Side-chain swaps in a minibinder designed against the ribonuclease P protein component

A phenylalanine in a target helix, surrounded by small hydrophobic patches and many lysines and arginines, was the landmark of the site studied here. The target was the ribonuclease P protein component from Alphaproteobacteria, and the binder was a 93-residue helical minibinder. All structures and outcomes below were computed, and none was measured.

Target sequence: MEVLISPLRKRSQFLRIAQKGRKFSSAGLILQMHKLDEVTDAKIQGGKRIIEVGYTASQKVGSAIYRNKAKRRLRSIAMKVLLKHAKWGHEYVLIARRSTNGVDFNSLTRELEHCLKKLNVYRK

Starting binder sequence: QDDFESEEERRLYEKLKEIAYRLFDLLVEEGASREELKEEFYRQLGSSSEPLEEHREEAAEAMVGMIMEQAMNPDGSPDEYLIDYLVENMLLV

The predicted pose of the binder on its target:
Amino acid sequence: MEVLISPLRKRSQFLRIAQKGRKFSSAGLILQMHKLDEVTDAKIQGGKRIIEVGYTASQKVGSAIYRNKAKRRLRSIAMKVLLKHAKWGHEYVLIARRSTNGVDFNSLTRELEHCLKKLNVYRK
Amino acid sequence: QDDFESEEERRLYEKLKEIAYRLFDLLVEEGASREELKEEFYRQLGSSSEPLEEHREEAAEAMVGMIMEQAMNPDGSPDEYLIDYLVENMLLV
Repeated sequence: MEVLISPLRKRSQFLRIAQKGRKFSSAGLILQMHKLDEVTDAKIQGGKRIIEVGYTASQKVGSAIYRNKAKRRLRSIAMKVLLKHAKWGHEYVLIARRSTNGVDFNSLTRELEHCLKKLNVYRK
Repeated sequence: QDDFESEEERRLYEKLKEIAYRLFDLLVEEGASREELKEEFYRQLGSSSEPLEEHREEAAEAMVGMIMEQAMNPDGSPDEYLIDYLVENMLLV
């Protein structure tokens, strides 16, 4: 089945994930997820399943330059990992840590895969 | 950059972070229930400031839920990155 990654856009989605979701922390990122109770038409577009993913970096990561860099790196690993391996019917947030910019790309990729497995949302 | 448009917004941001850490402590040290955490959220927030006025219940539910379900690291400490993230999203319109 083909899947598309789309940005999480709504404040209410972020707050719902904070309220009801679960998280797993790795050395270079935190993965947060929430299982949707039902699939709506908004989660299917053109016969493809939509997975919404948010990216965030707090002031603890550093200045705006460092926060934007961290978010860019998290988007890149999401496109590589979540497209292939994230369970549909869930929403995800990737949260940067102070260390995110210091972890090499391949290690960060493997950390994201590990987070999916630990949260039982890894799709073969 | 999380530059605030007003001093009121900055104070609310810092106040919401303080509330998060207080709720965390009540949960960990006293075993506070969901309802006790919500009561403390409202008590500490006080009569509202404008940014949260119409969203007070949504904010309370999000913070209490996050504190109870996600805020603790494996070592028992509070997850400061998650708390920052939550408070920042509470202030977005």

The starting design met the target mainly through its third and fourth helices and the adjoining loops. Binder helix 3 lay against target L15 and A18, while helix 4 reached target F14, the neighbouring strands and K60. Each mutant was made from the baseline, meaning the best design up to that point, and was compared with it.

Q70G/L86Q was predicted to impair binding. In the baseline, binder Q70 on helix 3 hydrogen-bonded to the backbone of target I17, A18 and G21 and to Q32, and lay against G21, R22 and K23. Glycine has no amide side chain to make such bonds and also tends to destabilize helices. Binder L86 had only grazed target L15 and A18, and glutamine put a polar group beside them. The mutant could not be placed reliably on the target. Loss of the Q70 network was a plausible cause, although the swaps were not separated.

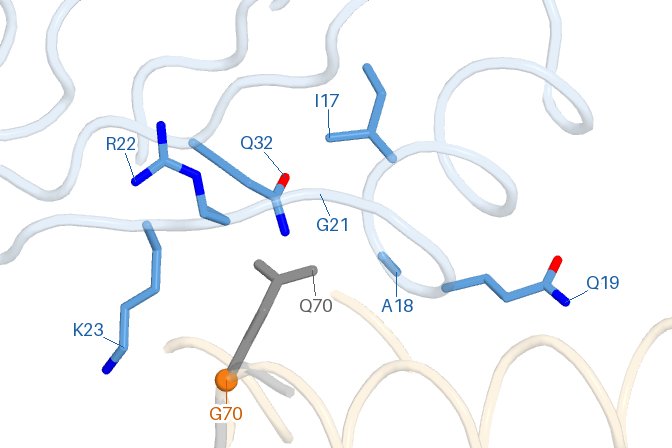
Q70G laid onto the earlier pose near target I17, A18, G21, K23 and Q32, with the old side chain gray, the new one orange and target residues blue. These views use one predicted model apiece and draw its polar contacts as dashes; the text counts only contacts that most of the models share.

L86F/E88D ranked lower. Both binder positions sat on helix 4 and made only marginal contact, L86 with target L15 and A18, and E88 with target A57, S58 and Q59. Phenylalanine added rigid bulk, while aspartate shortened the acidic side chain and is less suited to a helix. The mutant had no dependable pose, and the slight original contacts did not explain why.

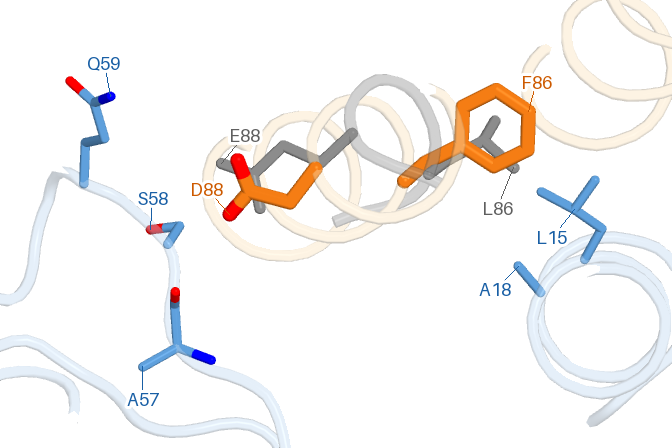
L86F and E88D beside target L15, A18, A57, S58 and Q59.

G65A/Y85F was expected to be a weaker binder. Binder Y85 on helix 4 had rested among target F14, T56, V93 and I95 and hydrogen-bonded to Q32. Phenylalanine kept the ring but lacked the hydroxyl for that bond. Binder G65 on helix 3 passed close to target A18 and Q19, where an added methyl group may have been hard to fit. Either swap could have accounted for the uncertain placement of this mutant.

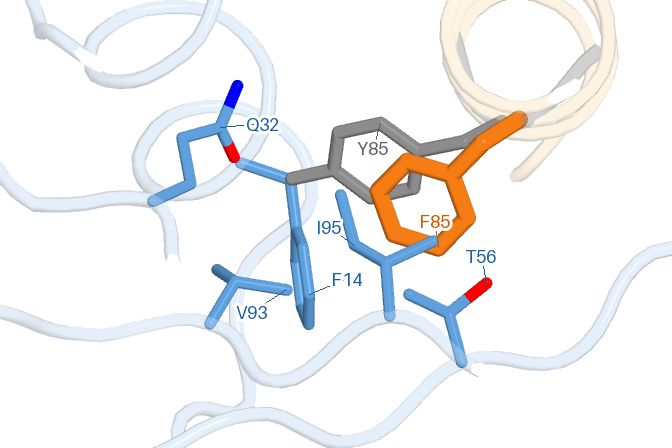
Y85F laid onto the earlier pose among target F14, Q32, T56, V93 and I95.

N73W/Y81W also ranked below the baseline. Binder N73, in a loop, had hydrogen-bonded to target K23. Binder Y81 on helix 4 had lain against target K60, R97 and R98 and bonded to the R98 backbone. Tryptophan is larger than either residue and presents its polar group differently, so both bonds may have been disrupted. No trustworthy complex emerged to show which mattered.

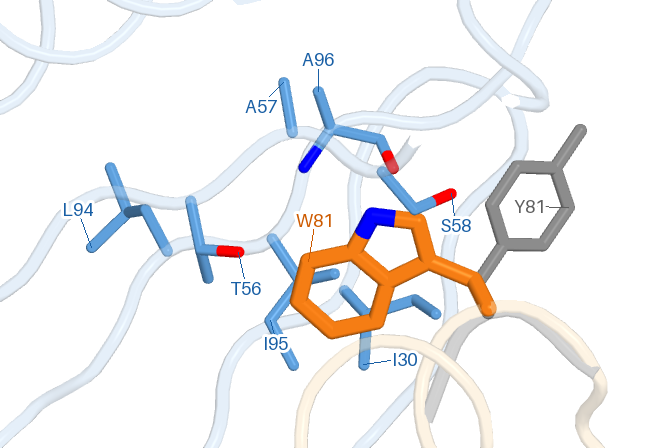
Y81W laid onto the earlier pose near target I30, T56, A57, S58, I95 and A96.

D79E/Y85P was predicted to impair binding. The first swap kept the charge of binder loop residue D79, which formed a salt bridge with target K23, but lengthened its reach. The second removed the ring that covered target F14, V93 and I95, along with the bond to Q32, and put a proline inside helix 4. The proline seemed the likelier reason that no convincing pose was found.

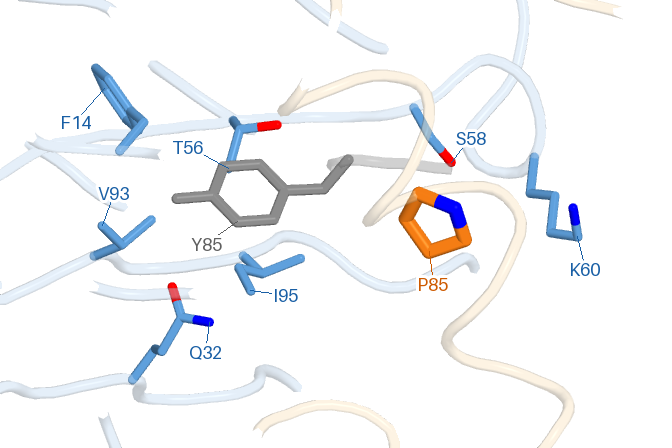
Y85P laid onto the earlier pose near target F14, Q32, T56, V93 and I95.

D2N/V93E ranked about level with the baseline. Binder D2, near the N terminus, had touched and hydrogen-bonded to target Q59, whereas N2 made no persistent contact. The binder's C-terminal residue 93 had no lasting contact as either valine or glutamate. The bond to Q59 therefore appeared dispensable. The starting design remained the baseline.

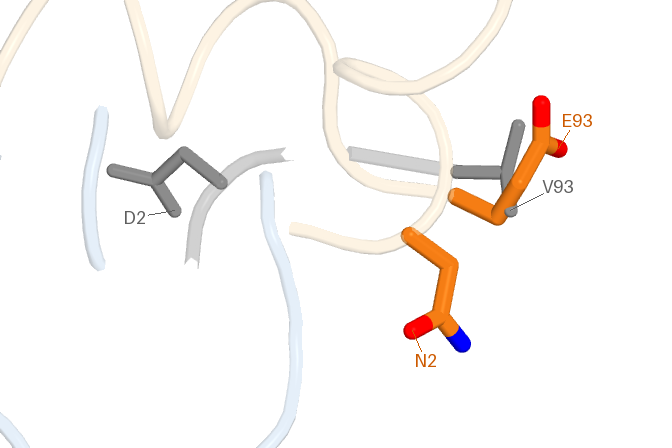
D2N and V93E, with the old binder laid onto the new pose and no target residue near enough to be drawn.

N89Q/L92K was predicted to improve binding. Binder Q89 on helix 4 lay against target F14 as N89 had, with an extra methylene that may have suited the aromatic face. In the following loop, binder L92 had made a backbone hydrogen bond to target R11, which K92 only brushed. Elsewhere, binder E61 settled against target Q19, binder E80 formed a salt bridge with target K60, and binder L86 moved onto target A18, while binder D84 lost its packing against target S58. The gain may have come from this small resettling, and neither swap could be credited alone. Both were carried into the new baseline.

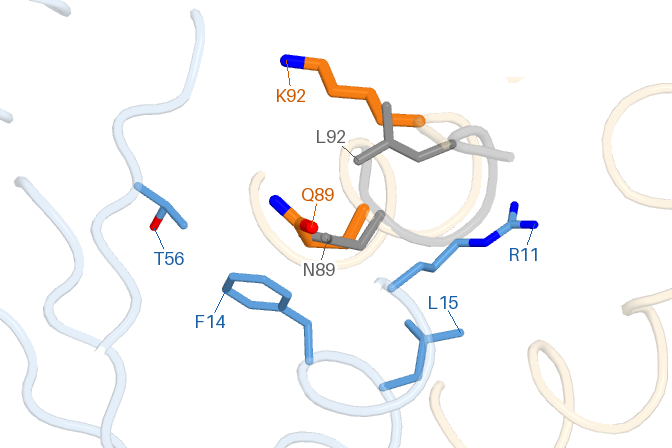
N89Q and L92K beside target R11, F14, L15 and T56.

E58Y/M66F ranked far lower. On binder helix 3, E58 had lain against target S12 and L15. Binder M66 had covered target A18, and the two were joined by a backbone hydrogen bond. Such a close approach probably left little room for a rigid ring in place of flexible methionine, and tyrosine also removed an acid from a basic region. The mutant had no reliable pose.

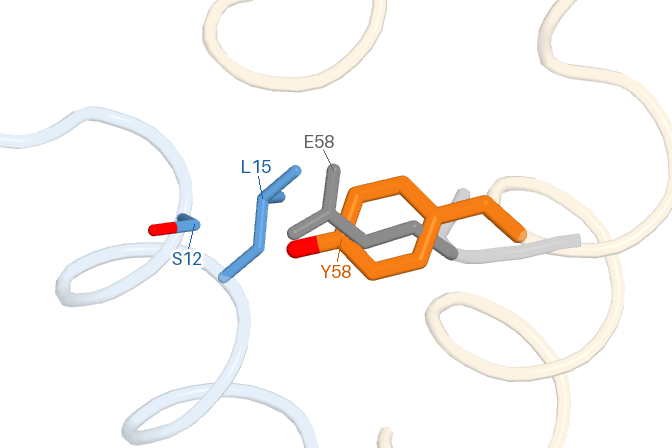
E58Y beside target S12 and L15.

E61K/Y85F was expected to bind more weakly. Binder F85 still sat among target F14, T56, V93 and I95, but the hydrogen bond to Q32 was gone. Binder K61 on helix 3 only skimmed target Q19, where E61 had rested, and it brought positive charge toward an already basic protein. The binder also lost the E80 salt bridge to target K60, the L86 contact with target A18 and a bond from E88 to the target Q59 backbone. The ring evidently sufficed for packing, but the cost of losing the hydroxyl could not be separated from that of the charge reversal.

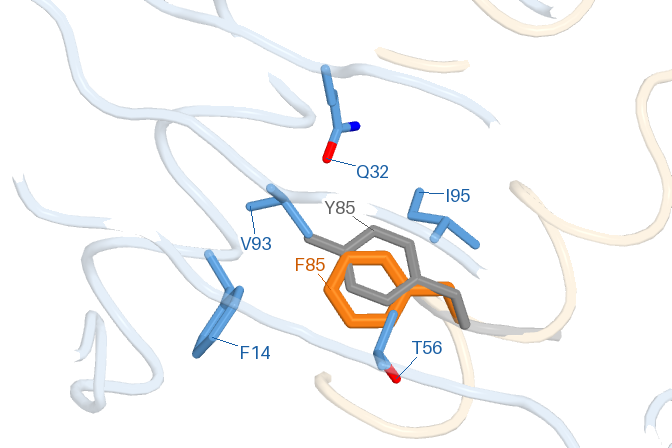
Y85F among target F14, Q32, T56, V93 and I95.

H55Y/A62L was predicted to impair binding severely. Binder H55, in the loop before helix 3, had leaned on target R11, and binder A62 on that helix had met target L15. Both swaps added volume, and the mutant could not be positioned with confidence. Leucine is chemically a good partner for L15, but a gap that fitted alanine may have been too narrow for it.

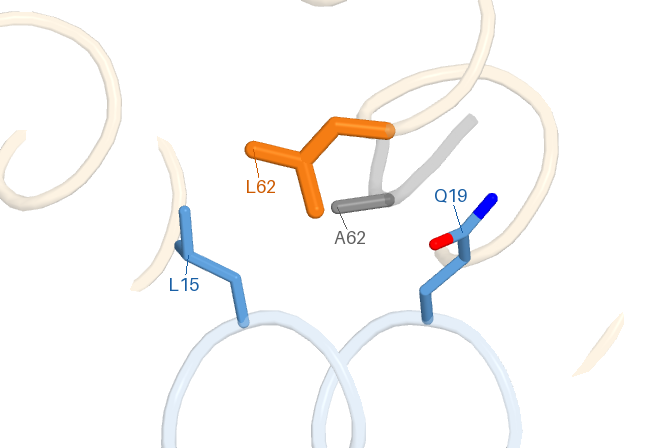
A62L beside target L15 and Q19.

Y85F/K92L ranked far below the baseline. It again removed the binder hydroxyl that bonded to target Q32, and it restored the original leucine at position 92, where lysine had lightly touched target R11. No credible pose was obtained. Every mutant containing Y85F had ranked lower, which suggested that the hydroxyl mattered, although each carried a second swap.

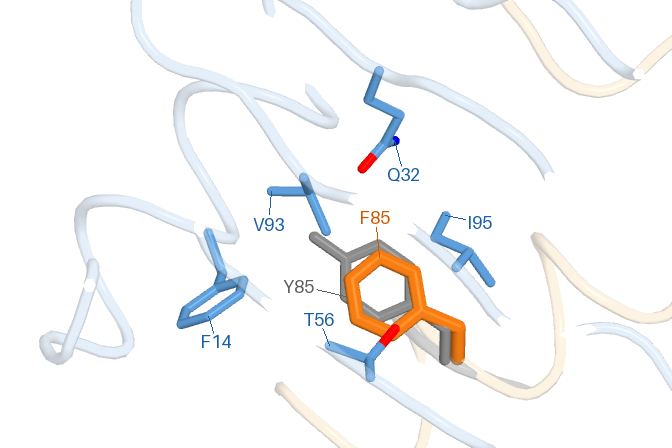
Y85F within the site formed by target F14, Q32, T56, V93 and I95.

L82E/Q89E was expected to be a much weaker binder. On binder helix 4, L82 had been at the edge of contact with target Q32 and I95, and Q89 had lain on target F14. Both swaps placed a carboxylate beside a nonpolar side chain, and the pose became uncertain. The cost of stripping water from these charges probably outweighed any general attraction to the basic target.

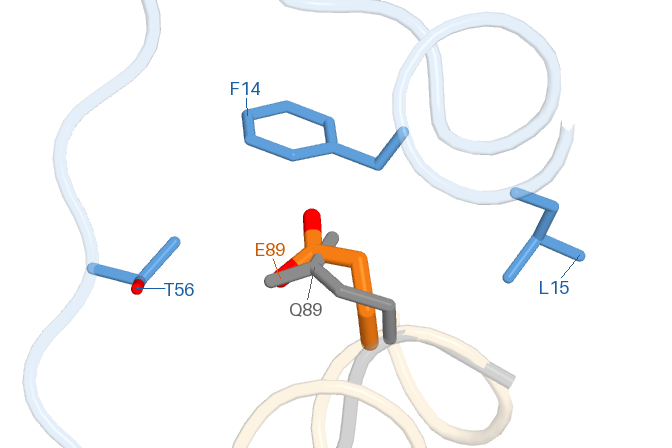
Q89E beside target F14, L15 and T56.

E69N/L82M ranked higher. Binder M82 reached target K23, I30 and I95, so the longer, flexible side chain appeared to fill space on the strands that leucine had left open. Binder N69 on helix 3 came just within reach of target Q19 and G21, whereas E69 had made no regular contact. Binder Q70 gained packing on target Q32, the backbone bond to target K23 passed from binder Q70 to M72, and binder L86 eased away from target A18. The methionine offered the clearer explanation, but it was not tested alone. This mutant became the baseline.

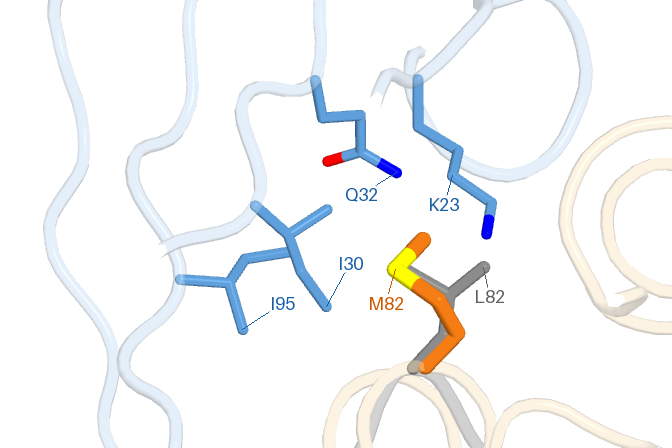
L82M beside target K23, I30, Q32 and I95.

L86M/K92N was predicted to impair binding. Binder M86 pressed against target L15 and A18, which leucine had only grazed, but binder M66 lost its own packing on A18. The two methionines may have competed for the same small surface. Binder K92, which in this baseline made a backbone hydrogen bond to target R11, gave way to an asparagine that scarcely met it, and the bond from binder M72 to target K23 also disappeared. Closer contact at one position thus came with losses at others.

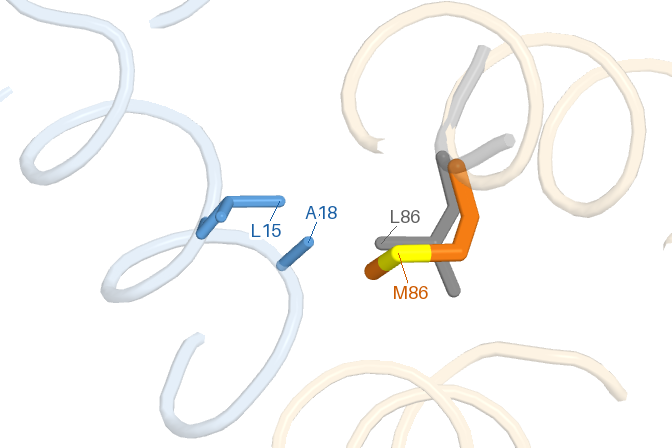
L86M beside target L15 and A18.

L12E/Q89R ranked far lower. Binder R89 kept none of the contact that Q89 had made with target F14, and the binder adopted a different pose. A long cationic side chain may have been unwelcome so near target R11. Binder position 12, on helix 1, had no sustained target contact before or after, so any effect of its glutamate was probably indirect, perhaps through the binder's fold.

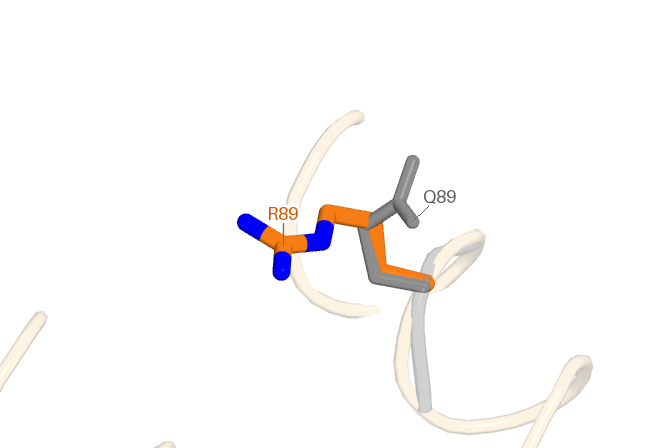
Q89R, with the old binder laid onto the new pose and no target residue near enough to be drawn.

A59F/K92T was expected to be a stronger binder. Binder A59 on helix 3 had made no consistent contact, whereas F59 lay against target R11 and L15. An aromatic ring suits both an arginine and a leucine, and here it apparently had room to reach them. Binder T92 kept the backbone bond to R11 while removing a positive charge next to it. Binder Q70 lost its packing on target Q32, and binder M72 lost its bond to target K23. Either swap may have contributed, and both were retained.

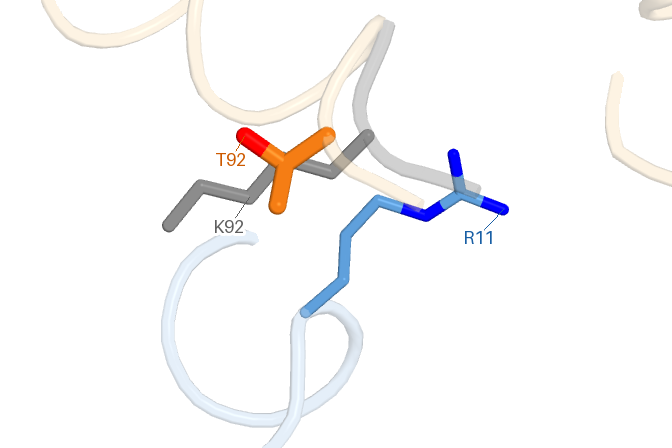
K92T beside target R11.

This mutant was the best design overall. It carried A59F/E69N/L82M/N89Q/L92T relative to the start, ranked far higher than the starting design and had a confidently predicted interface.

Final binder sequence: QDDFESEEERRLYEKLKEIAYRLFDLLVEEGASREELKEEFYRQLGSSSEPLEEHREEFAEAMVGMIMNQAMNPDGSPDEYMIDYLVEQMLTV

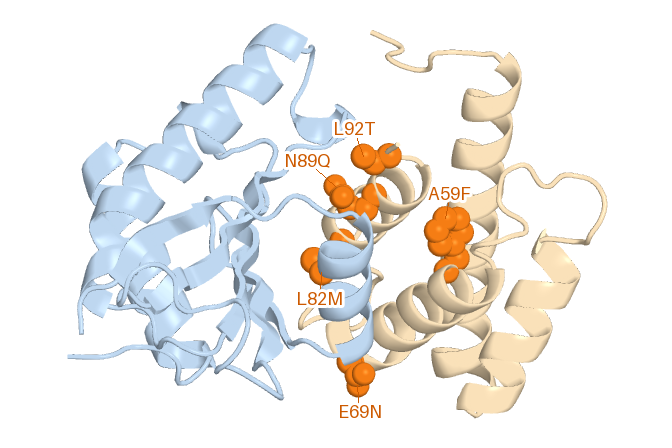
The final complex, with the target pale blue, the binder pale orange and side chains that differ from the start shown as orange spheres.

Taken together, and allowing for the pairing of all swaps, the predictions favored two central binder residues that combined packing with hydrogen bonds. These were tyrosine at 85, covering target F14, T56, V93 and I95 while bonding to Q32, and glutamine at 70, bonding to the target backbone at I17, A18 and G21. Around them, the preferred binder had methionine at 82 against target I30 and I95, neutral glutamine at 89 on target F14, and phenylalanine at 59 against target R11 and L15. It kept a small alanine at 62, methionine at 66 over target A18, and tyrosine at 81 beside target R97 and R98. Its acids at 79, 80 and 84 paired with target K23 and K60, and its backbone at 90 and 92 held target R11. The predictions disfavored mutants that removed the central polar groups, put proline in helix 4, placed charges at 82 or 89, replaced L86, or added bulk where helix 3 already lay close to the target.